# An antibody Fv against a cyanobacterial YlxR domain

The target is a YlxR domain-containing protein from Cyanophyceae, and the sequence used may be just one domain of it.

Target sequence: MKTNYRRCLSCRRIAPKSEFLRIIRVHPSKTIQLDQGMGRSAYVCPCASCLKTAQHKNRLGRALKVKIPDDIYDQLWERVKNVS

The site is mostly helical, comprising target residues A48, K52, Q55, H56, D71, D74, W77, E78, V80 and K81, along with S84 in a loop. The binder is an antibody Fv, numbered sequentially along each chain.

Starting design: VH: DVQLQESGPSLVKPSQTLSLTCSVTGDSITSGKWSWIRKFPGNRLEYMGFVNSSGGTAYNPSLKSRISITRDTSKNQYYLDLNSVTTEDTATYYCANTIKGYWGQGTLVTVSA VL: DIVLTQSPATLSVTPGNSVSLSCRASQSIGLQLHWYQQKSHESPRLLIKYGFRRLSGIPSRFSGSGSGTDFTLSINSVETEDFGMYFCQQAYTNISTFGGGTKLEIK

Folding the sequences together gives this model.
Amino acid sequence: MKTNYRRCLSCRRIAPKSEFLRIIRVHPSKTIQLDQGMGRSAYVCPCASCLKTAQHKNRLGRALKVKIPDDIYDQLWERVKNVS
Amino acid sequence: DVQLQESGPSLVKPSQTLSLTCSVTGDSITSGKWSWIRKFPGNRLEYMGFVNSSGGTAYNPSLKSRISITRDTSKNQYYLDLNSVTTEDTATYYCANTIKGYWGQGTLVTVSA
Amino acid sequence: DIVLTQSPATLSVTPGNSVSLSCRASQSIGLQLHWYQQKSHESPRLLIKYGFRRLSGIPSRFSGSGSGTDFTLSINSVETEDFGMYFCQQAYTNISTFGGGTKLEIK
Repeated sequence: MKTNYRRCLSCRRIAPKSEFLRIIRVHPSKTIQLDQGMGRSAYVCPCASCLKTAQHKNRLGRALKVKIPDDIYDQLWERVKNVS
Repeated sequence: DVQLQESGPSLVKPSQTLSLTCSVTGDSITSGKWSWIRKFPGNRLEYMGFVNSSGGTAYNPSLKSRISITRDTSKNQYYLDLNSVTTEDTATYYCANTIKGYWGQGTLVTVSA
Repeated sequence: DIVLTQSPATLSVTPGNSVSLSCRASQSIGLQLHWYQQKSHESPRLLIKYGFRRLSGIPSRFSGSGSGTDFTLSINSVETEDFGMYFCQQAYTNISTFGGGTKLEIK
């Protein structure tokens, strides 16, 4: 995979990381945040179908190895409504 | 426990300004979207507008020249001002954060001469 | 404006039976639809977010399905406390709109 390219957790599309929503489990606190931070990260296309798959099948929780707070999903859903 | 409480007059005369306060406890109004919604006789719901975390606002176009939503973060309160009311503004008014499922109990405001 | 059309307007059901309530949007809204219950003299109660996600504390007999323009709220084995009004809300636009509601009443 090229430098600065990432893969969508849901649809597996590969693109520059700036095209994705980024979710971080911050090291070492293990708190979850969006966009910026140091730690384990997952990437999801900013679209409803990819976000639904990530949430409904718990792909984010499995990828980040932590339970994802509902507030994080609500923030992600706000992001995707304005894109489409 | 998060609680939202509407307060203000229950009777307003036509052409006056309807002013309501939402007092929020258990969560900060500096996070999320905080809305005013009204329910007309006959069960029709109308989303009036919101104030967001940065203090930005958006209003229903049907109300845009008459509505103002403001906040006071030090009191954790936000406000509705609806100008130039008519009898058609008679409704139950709710403050709400709909995405979190928070709603006040609602306050009936009657506009009558 | 995005118009939400709920049908039927009234649904009479015997407790124990299952029902489905429809909400149709005038244009695609993806999954940006929420379902509420409102009983007389109470505030709306959020049941389902994003067309599919049941909130914590909502009984499992409630479920949501659909996407785009056609959405369904299902209630399996209706209980007496379920009677009341049900509304859908689109959150696709900054200023939401609501459906006209479905009244669920005892047969």

All structures and binding effects described here are computed, and however plausible, none has been measured. Each trial makes one substitution in the best design so far, the incumbent, and is compared with it.

## CDR-L3

Trial 1, T to D at light-chain position 93, is predicted to render the binder less potent. The threonine only grazes target K81. Aspartate might seem a good partner for that lysine, but the variant cannot be placed reliably on the target, so the contacts offer no explanation. T93 stays.

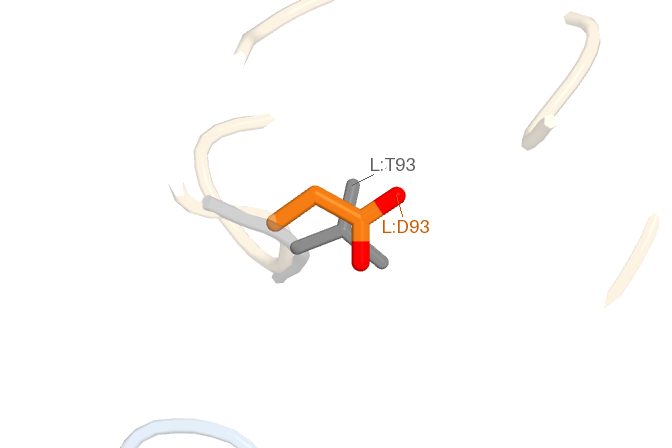
T to D at light-chain position 93, with no target residue near enough to draw; in all close-ups the old side chain is gray, the new one orange and target residues blue. Only one of the repeated predictions is pictured each time, with dashes for its possible hydrogen bonds; the text follows the consensus of the predictions, so the two can differ.

Trial 2 is A to E at light-chain position 91, and versus the incumbent this variant is predicted to be a much weaker binder. The alanine hydrogen-bonds to target K81 through its backbone, while the glutamate variant has no dependable pose. A longer, charged side chain may be hard to fit beside that bond. A91 is kept.

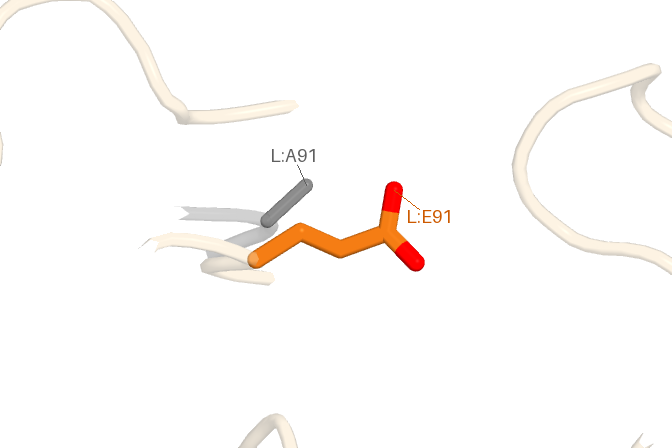
A to E at light-chain position 91, with no target residue within drawing range.

## CDR-L2 and CDR-H1

In trial 3, R to T at light-chain position 53 is computed to be affinity-reducing. The arginine lies against target Q55 and forms a salt bridge with target D70. With threonine the binding mode is uncertain, perhaps because a short, neutral side chain lacks the reach and charge for this acidic stretch. The substitution is dropped.

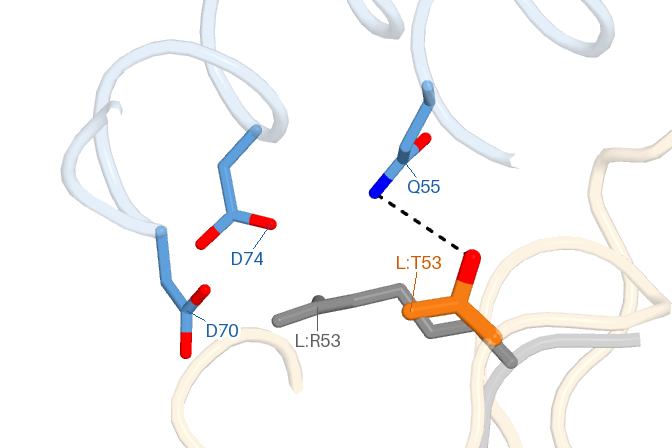
R to T at light-chain position 53, with target Q55, D70 and D74.

Trial 4 tests Y to D at light-chain position 50, and the predicted effect on binding is a large reduction. The tyrosine hydrogen-bonds to target D74 and rests its ring on target W77. The variant yields no trustworthy complex. Aspartate presumably gives up the ring packing and also brings a negative charge toward D74. Y50 stays.

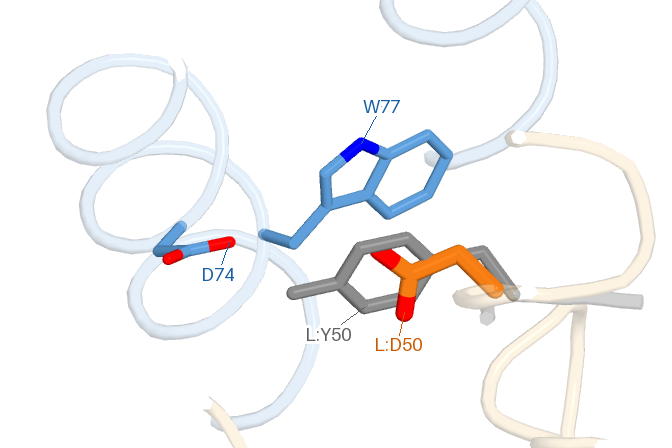
Y to D at light-chain position 50, with target D74 and W77.

Trial 5, K to R at heavy-chain position 33, reads as a large predicted loss in affinity. The lysine forms a salt bridge with target E78 while sitting near the like charge of target K81. Arginine keeps the charge, yet the variant's placement is unresolved. Its broader guanidinium group may fit poorly between those two residues, and the lysine is retained.

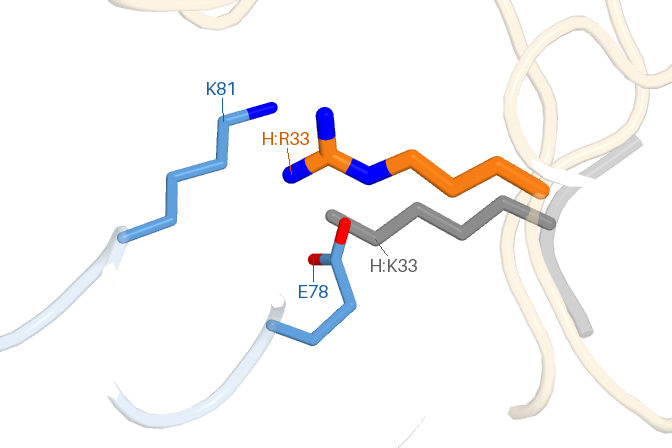
K to R at heavy-chain position 33, with target E78 and K81.

Once trial 6 introduces L to A at light-chain position 55, the modelled interaction weakens. The leucine has no consistent contact with the target, and the variant has no reliable pose, so contacts do not explain the result. L55 may help support CDR-L2, and it stays.

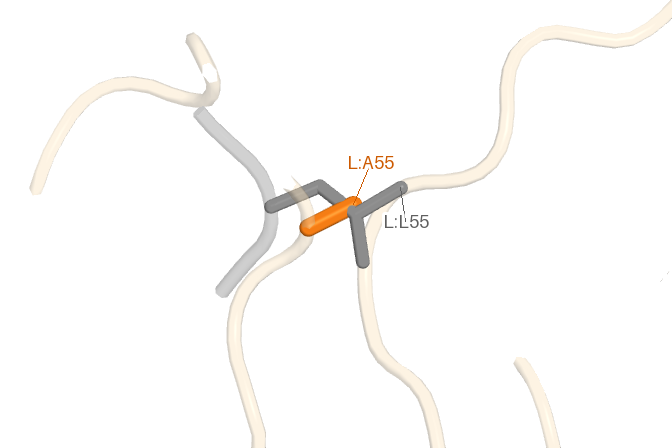
L to A at light-chain position 55, with no target residue close enough to show.

Trial 7, R to K at light-chain position 53, is predicted to render the binder more potent. Lysine loses the arginine's salt bridge with target D70 and only brushes target Q55, so the gain is not evident from the contacts. Taken with the threonine result, it suggests that a long, positive side chain suits this position even without the bridge. K53 enters the incumbent.

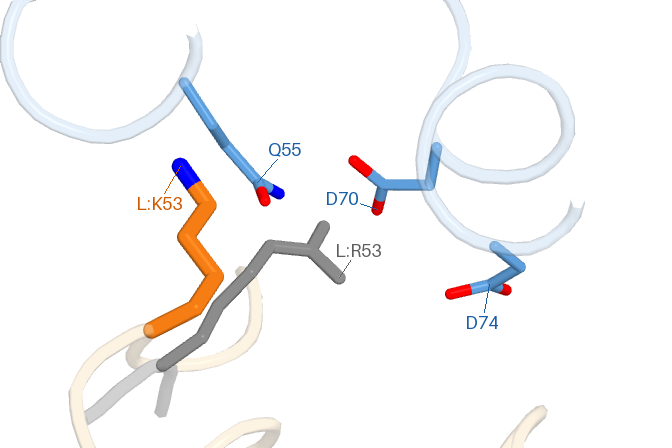
R to K at light-chain position 53, with target Q55, D70 and D74.

Trial 8 is G to D at light-chain position 51, and the variant is expected to bind about as well as the incumbent. Neither residue makes a lasting contact with the target, which probably explains why the added charge matters so little. G51 remains.

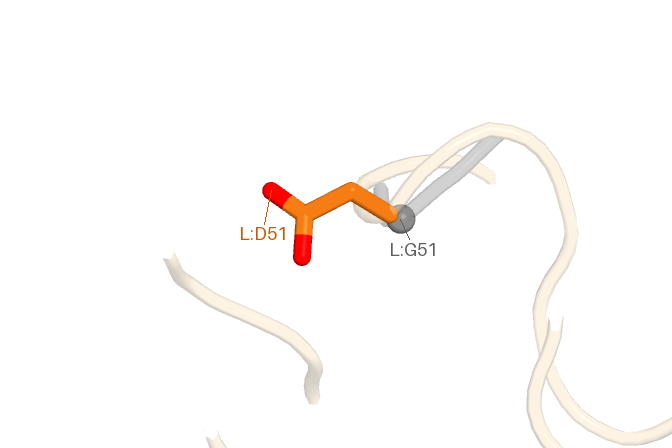
G to D at light-chain position 51, with no target residue near enough to draw.

## CDR-L3 and CDR-L1 around target K81

In trial 9, A to Y at light-chain position 91 is computed to be affinity-reducing. Tyrosine keeps the backbone hydrogen bond to target K81 and adds packing against that residue, but the extra contact brings no benefit. Since glutamate also does worse than alanine, the position appears to prefer a small side chain. A91 stays.

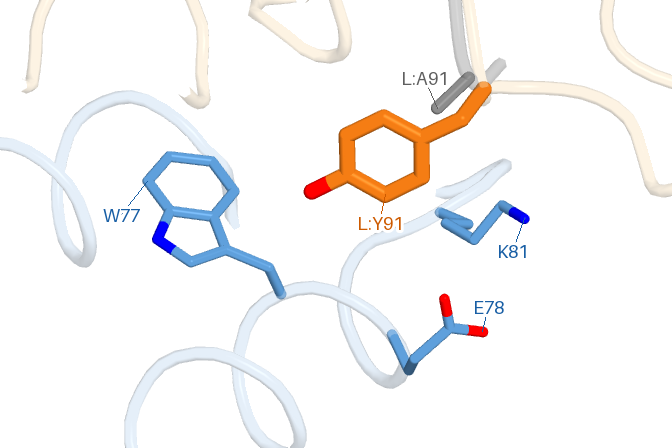
A to Y at light-chain position 91, with target W77, E78 and K81.

Trial 10 tests G to L at light-chain position 30, and the predicted effect on binding is an improvement. Glycine makes no steady contact, whereas leucine lightly touches target A48, V80 and K81. It may cover a small nonpolar patch formed by the alanine, the valine and the lysine's carbon chain, or it may make the loop less flexible. L30 is carried forward.

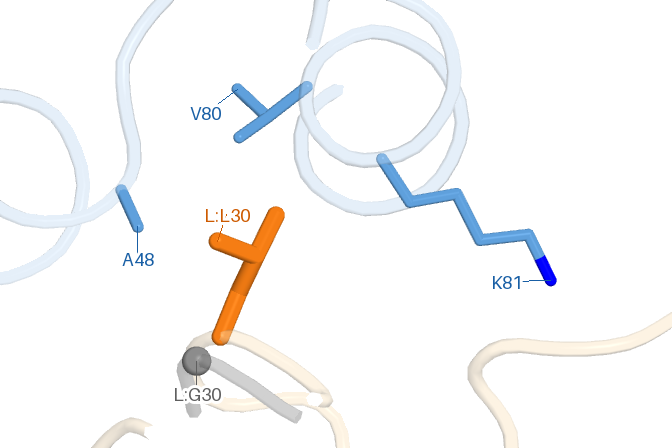
G to L at light-chain position 30, with target A48, V80 and K81.

Trial 11, L to F at light-chain position 30, reads as a predicted loss in affinity. Phenylalanine still grazes target A48 but no longer touches V80 or K81. Elsewhere, light-chain Y92 gains packing against target N82, which evidently does not compensate. The rigid ring seems to follow this surface less well than leucine, so L30 stays.

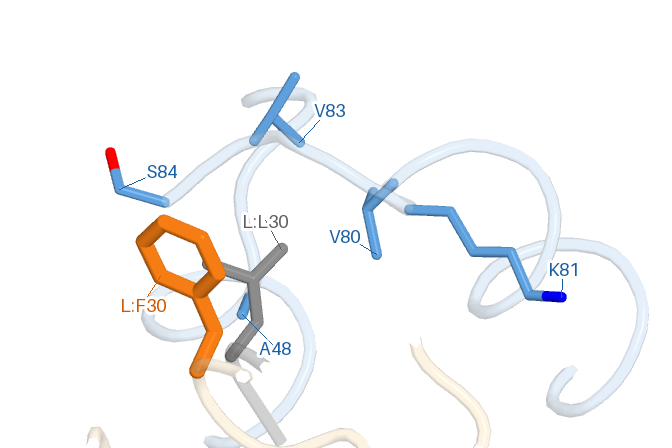
L to F at light-chain position 30, with target A48, V80, K81, V83 and S84.

Once trial 12 introduces Y to W at light-chain position 92, the modelled interaction persists essentially unaltered. Both rings lie against target K81, and tryptophan also reaches target S84. That added contact, at the very end of the target sequence, appears to be worth little. The incumbent keeps Y92.

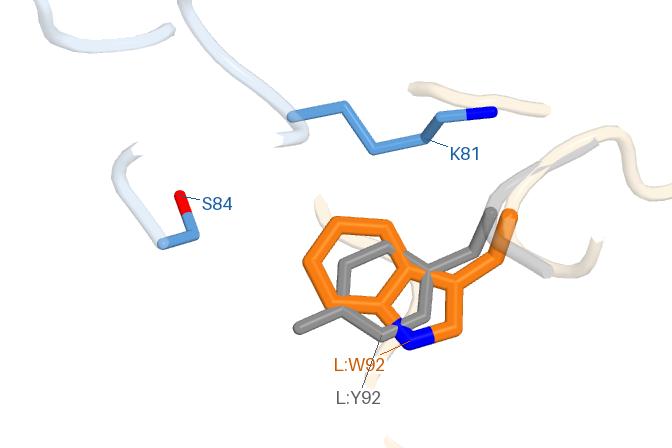
Y to W at light-chain position 92, with target K81 and S84.

## CDR-L2 and CDR-L1 around target W77

Trial 13, Y to L at light-chain position 50, is predicted to render the binder far less potent. Leucine is hydrophobic but has neither the hydroxyl to bond with target D74 nor a flat ring to lay on target W77, and the variant finds no convincing pose. As it is uncharged, repulsion from D74 is unlikely to be the whole story for the earlier aspartate. Y50 is retained.

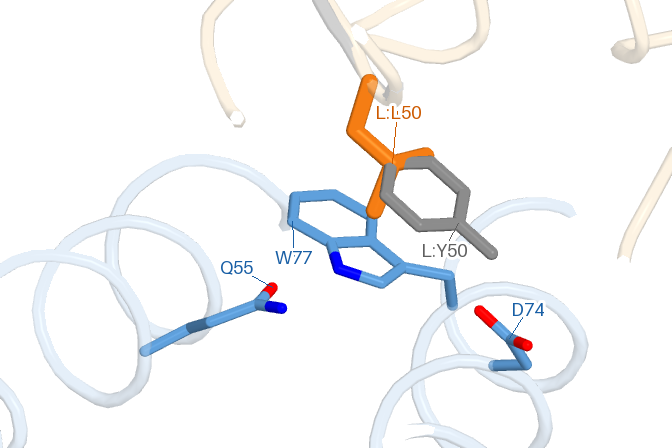
Y to L at light-chain position 50, laid onto the earlier design's pose, with target Q55, D74 and W77.

Trial 14 is L to I at light-chain position 31, and versus the incumbent this variant is predicted to be a much weaker binder. The leucine nestles against target A48, K52 and W77, while the isoleucine variant cannot be positioned with confidence. The two residues are the same size, so the likely cause is shape, with isoleucine branching closer to the backbone. L31 stays.

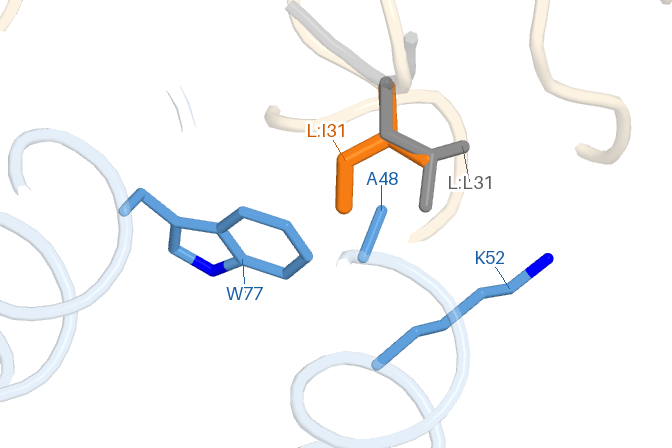
L to I at light-chain position 31, with target A48, K52 and W77.

In trial 15, Q to Y at light-chain position 32 is computed to be affinity-enhancing. Glutamine hydrogen-bonds to the backbone of target W77 and packs against target K81. Tyrosine keeps both interactions, then adds a hydrogen bond to the K81 backbone and packing against W77. A ring tipped with a hydroxyl seems well matched to a spot offering both nonpolar surface and accessible backbone. Y32 joins the incumbent.

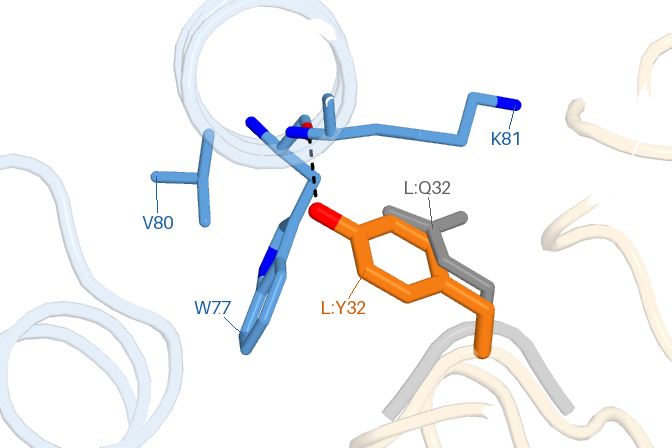
Q to Y at light-chain position 32, with target W77, V80 and K81.

Trial 16 tests Y to M at light-chain position 50, and the predicted effect on binding is a large reduction. Methionine is long and flexible, but it cannot reproduce tyrosine's hydrogen bond to target D74 or its aromatic packing on target W77, and no dependable complex emerges. All the replacements tried here remove both ring and hydroxyl, so their separate contributions are unknown. Y50 is kept.

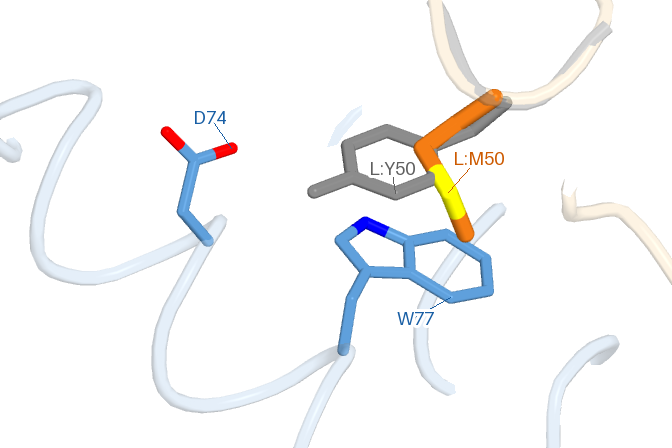
Y to M at light-chain position 50, laid onto the earlier design's pose, with target D74 and W77.

## The whole interface

The best design overall is the one from trial 15, carrying G to L at position 30, Q to Y at position 32 and R to K at position 53, all in the light chain. It is predicted to bind far better than the starting design, and its interface is modelled with confidence.

Final design: VH: DVQLQESGPSLVKPSQTLSLTCSVTGDSITSGKWSWIRKFPGNRLEYMGFVNSSGGTAYNPSLKSRISITRDTSKNQYYLDLNSVTTEDTATYYCANTIKGYWGQGTLVTVSA VL: DIVLTQSPATLSVTPGNSVSLSCRASQSILLYLHWYQQKSHESPRLLIKYGFKRLSGIPSRFSGSGSGTDFTLSINSVETEDFGMYFCQQAYTNISTFGGGTKLEIK

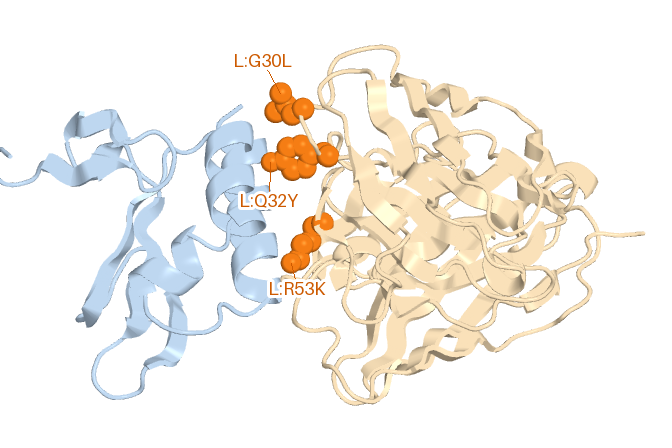
The final complex, with the target in pale blue, the binder in pale orange and the side chains that differ from the start as orange spheres.

## What the target wants

The predictions favor an interface carried mainly by the light chain and centered on target W77, D74 and K81. Light-chain L31, Y32, Y50 and F52 all pack around W77, with F52 also covering target K52, Q55 and H56. Target D74 takes a hydrogen bond from light-chain Y50, a salt bridge from light-chain K49 and packing from heavy-chain I99, although K49, F52 and I99 are never varied. Target K81 meets light-chain Y32, Y92 and the backbone of A91.

In the light chain, the favored side chains are tyrosine at 32 and 50, leucine at 30 and 31, lysine at 53, a small residue at 91, and either tyrosine or tryptophan at 92. At heavy-chain position 33, lysine is preferred to arginine, even though the final model shows it near target K81 without its original salt bridge to E78.

The predictions argue against giving up the tyrosine at light-chain position 50, enlarging 91, shortening 53 or 55, placing phenylalanine at 30, or adding an acid at 91 or 93. Conservative swaps also need care, since isoleucine at light-chain position 31 and arginine at heavy-chain position 33 both bring large predicted losses.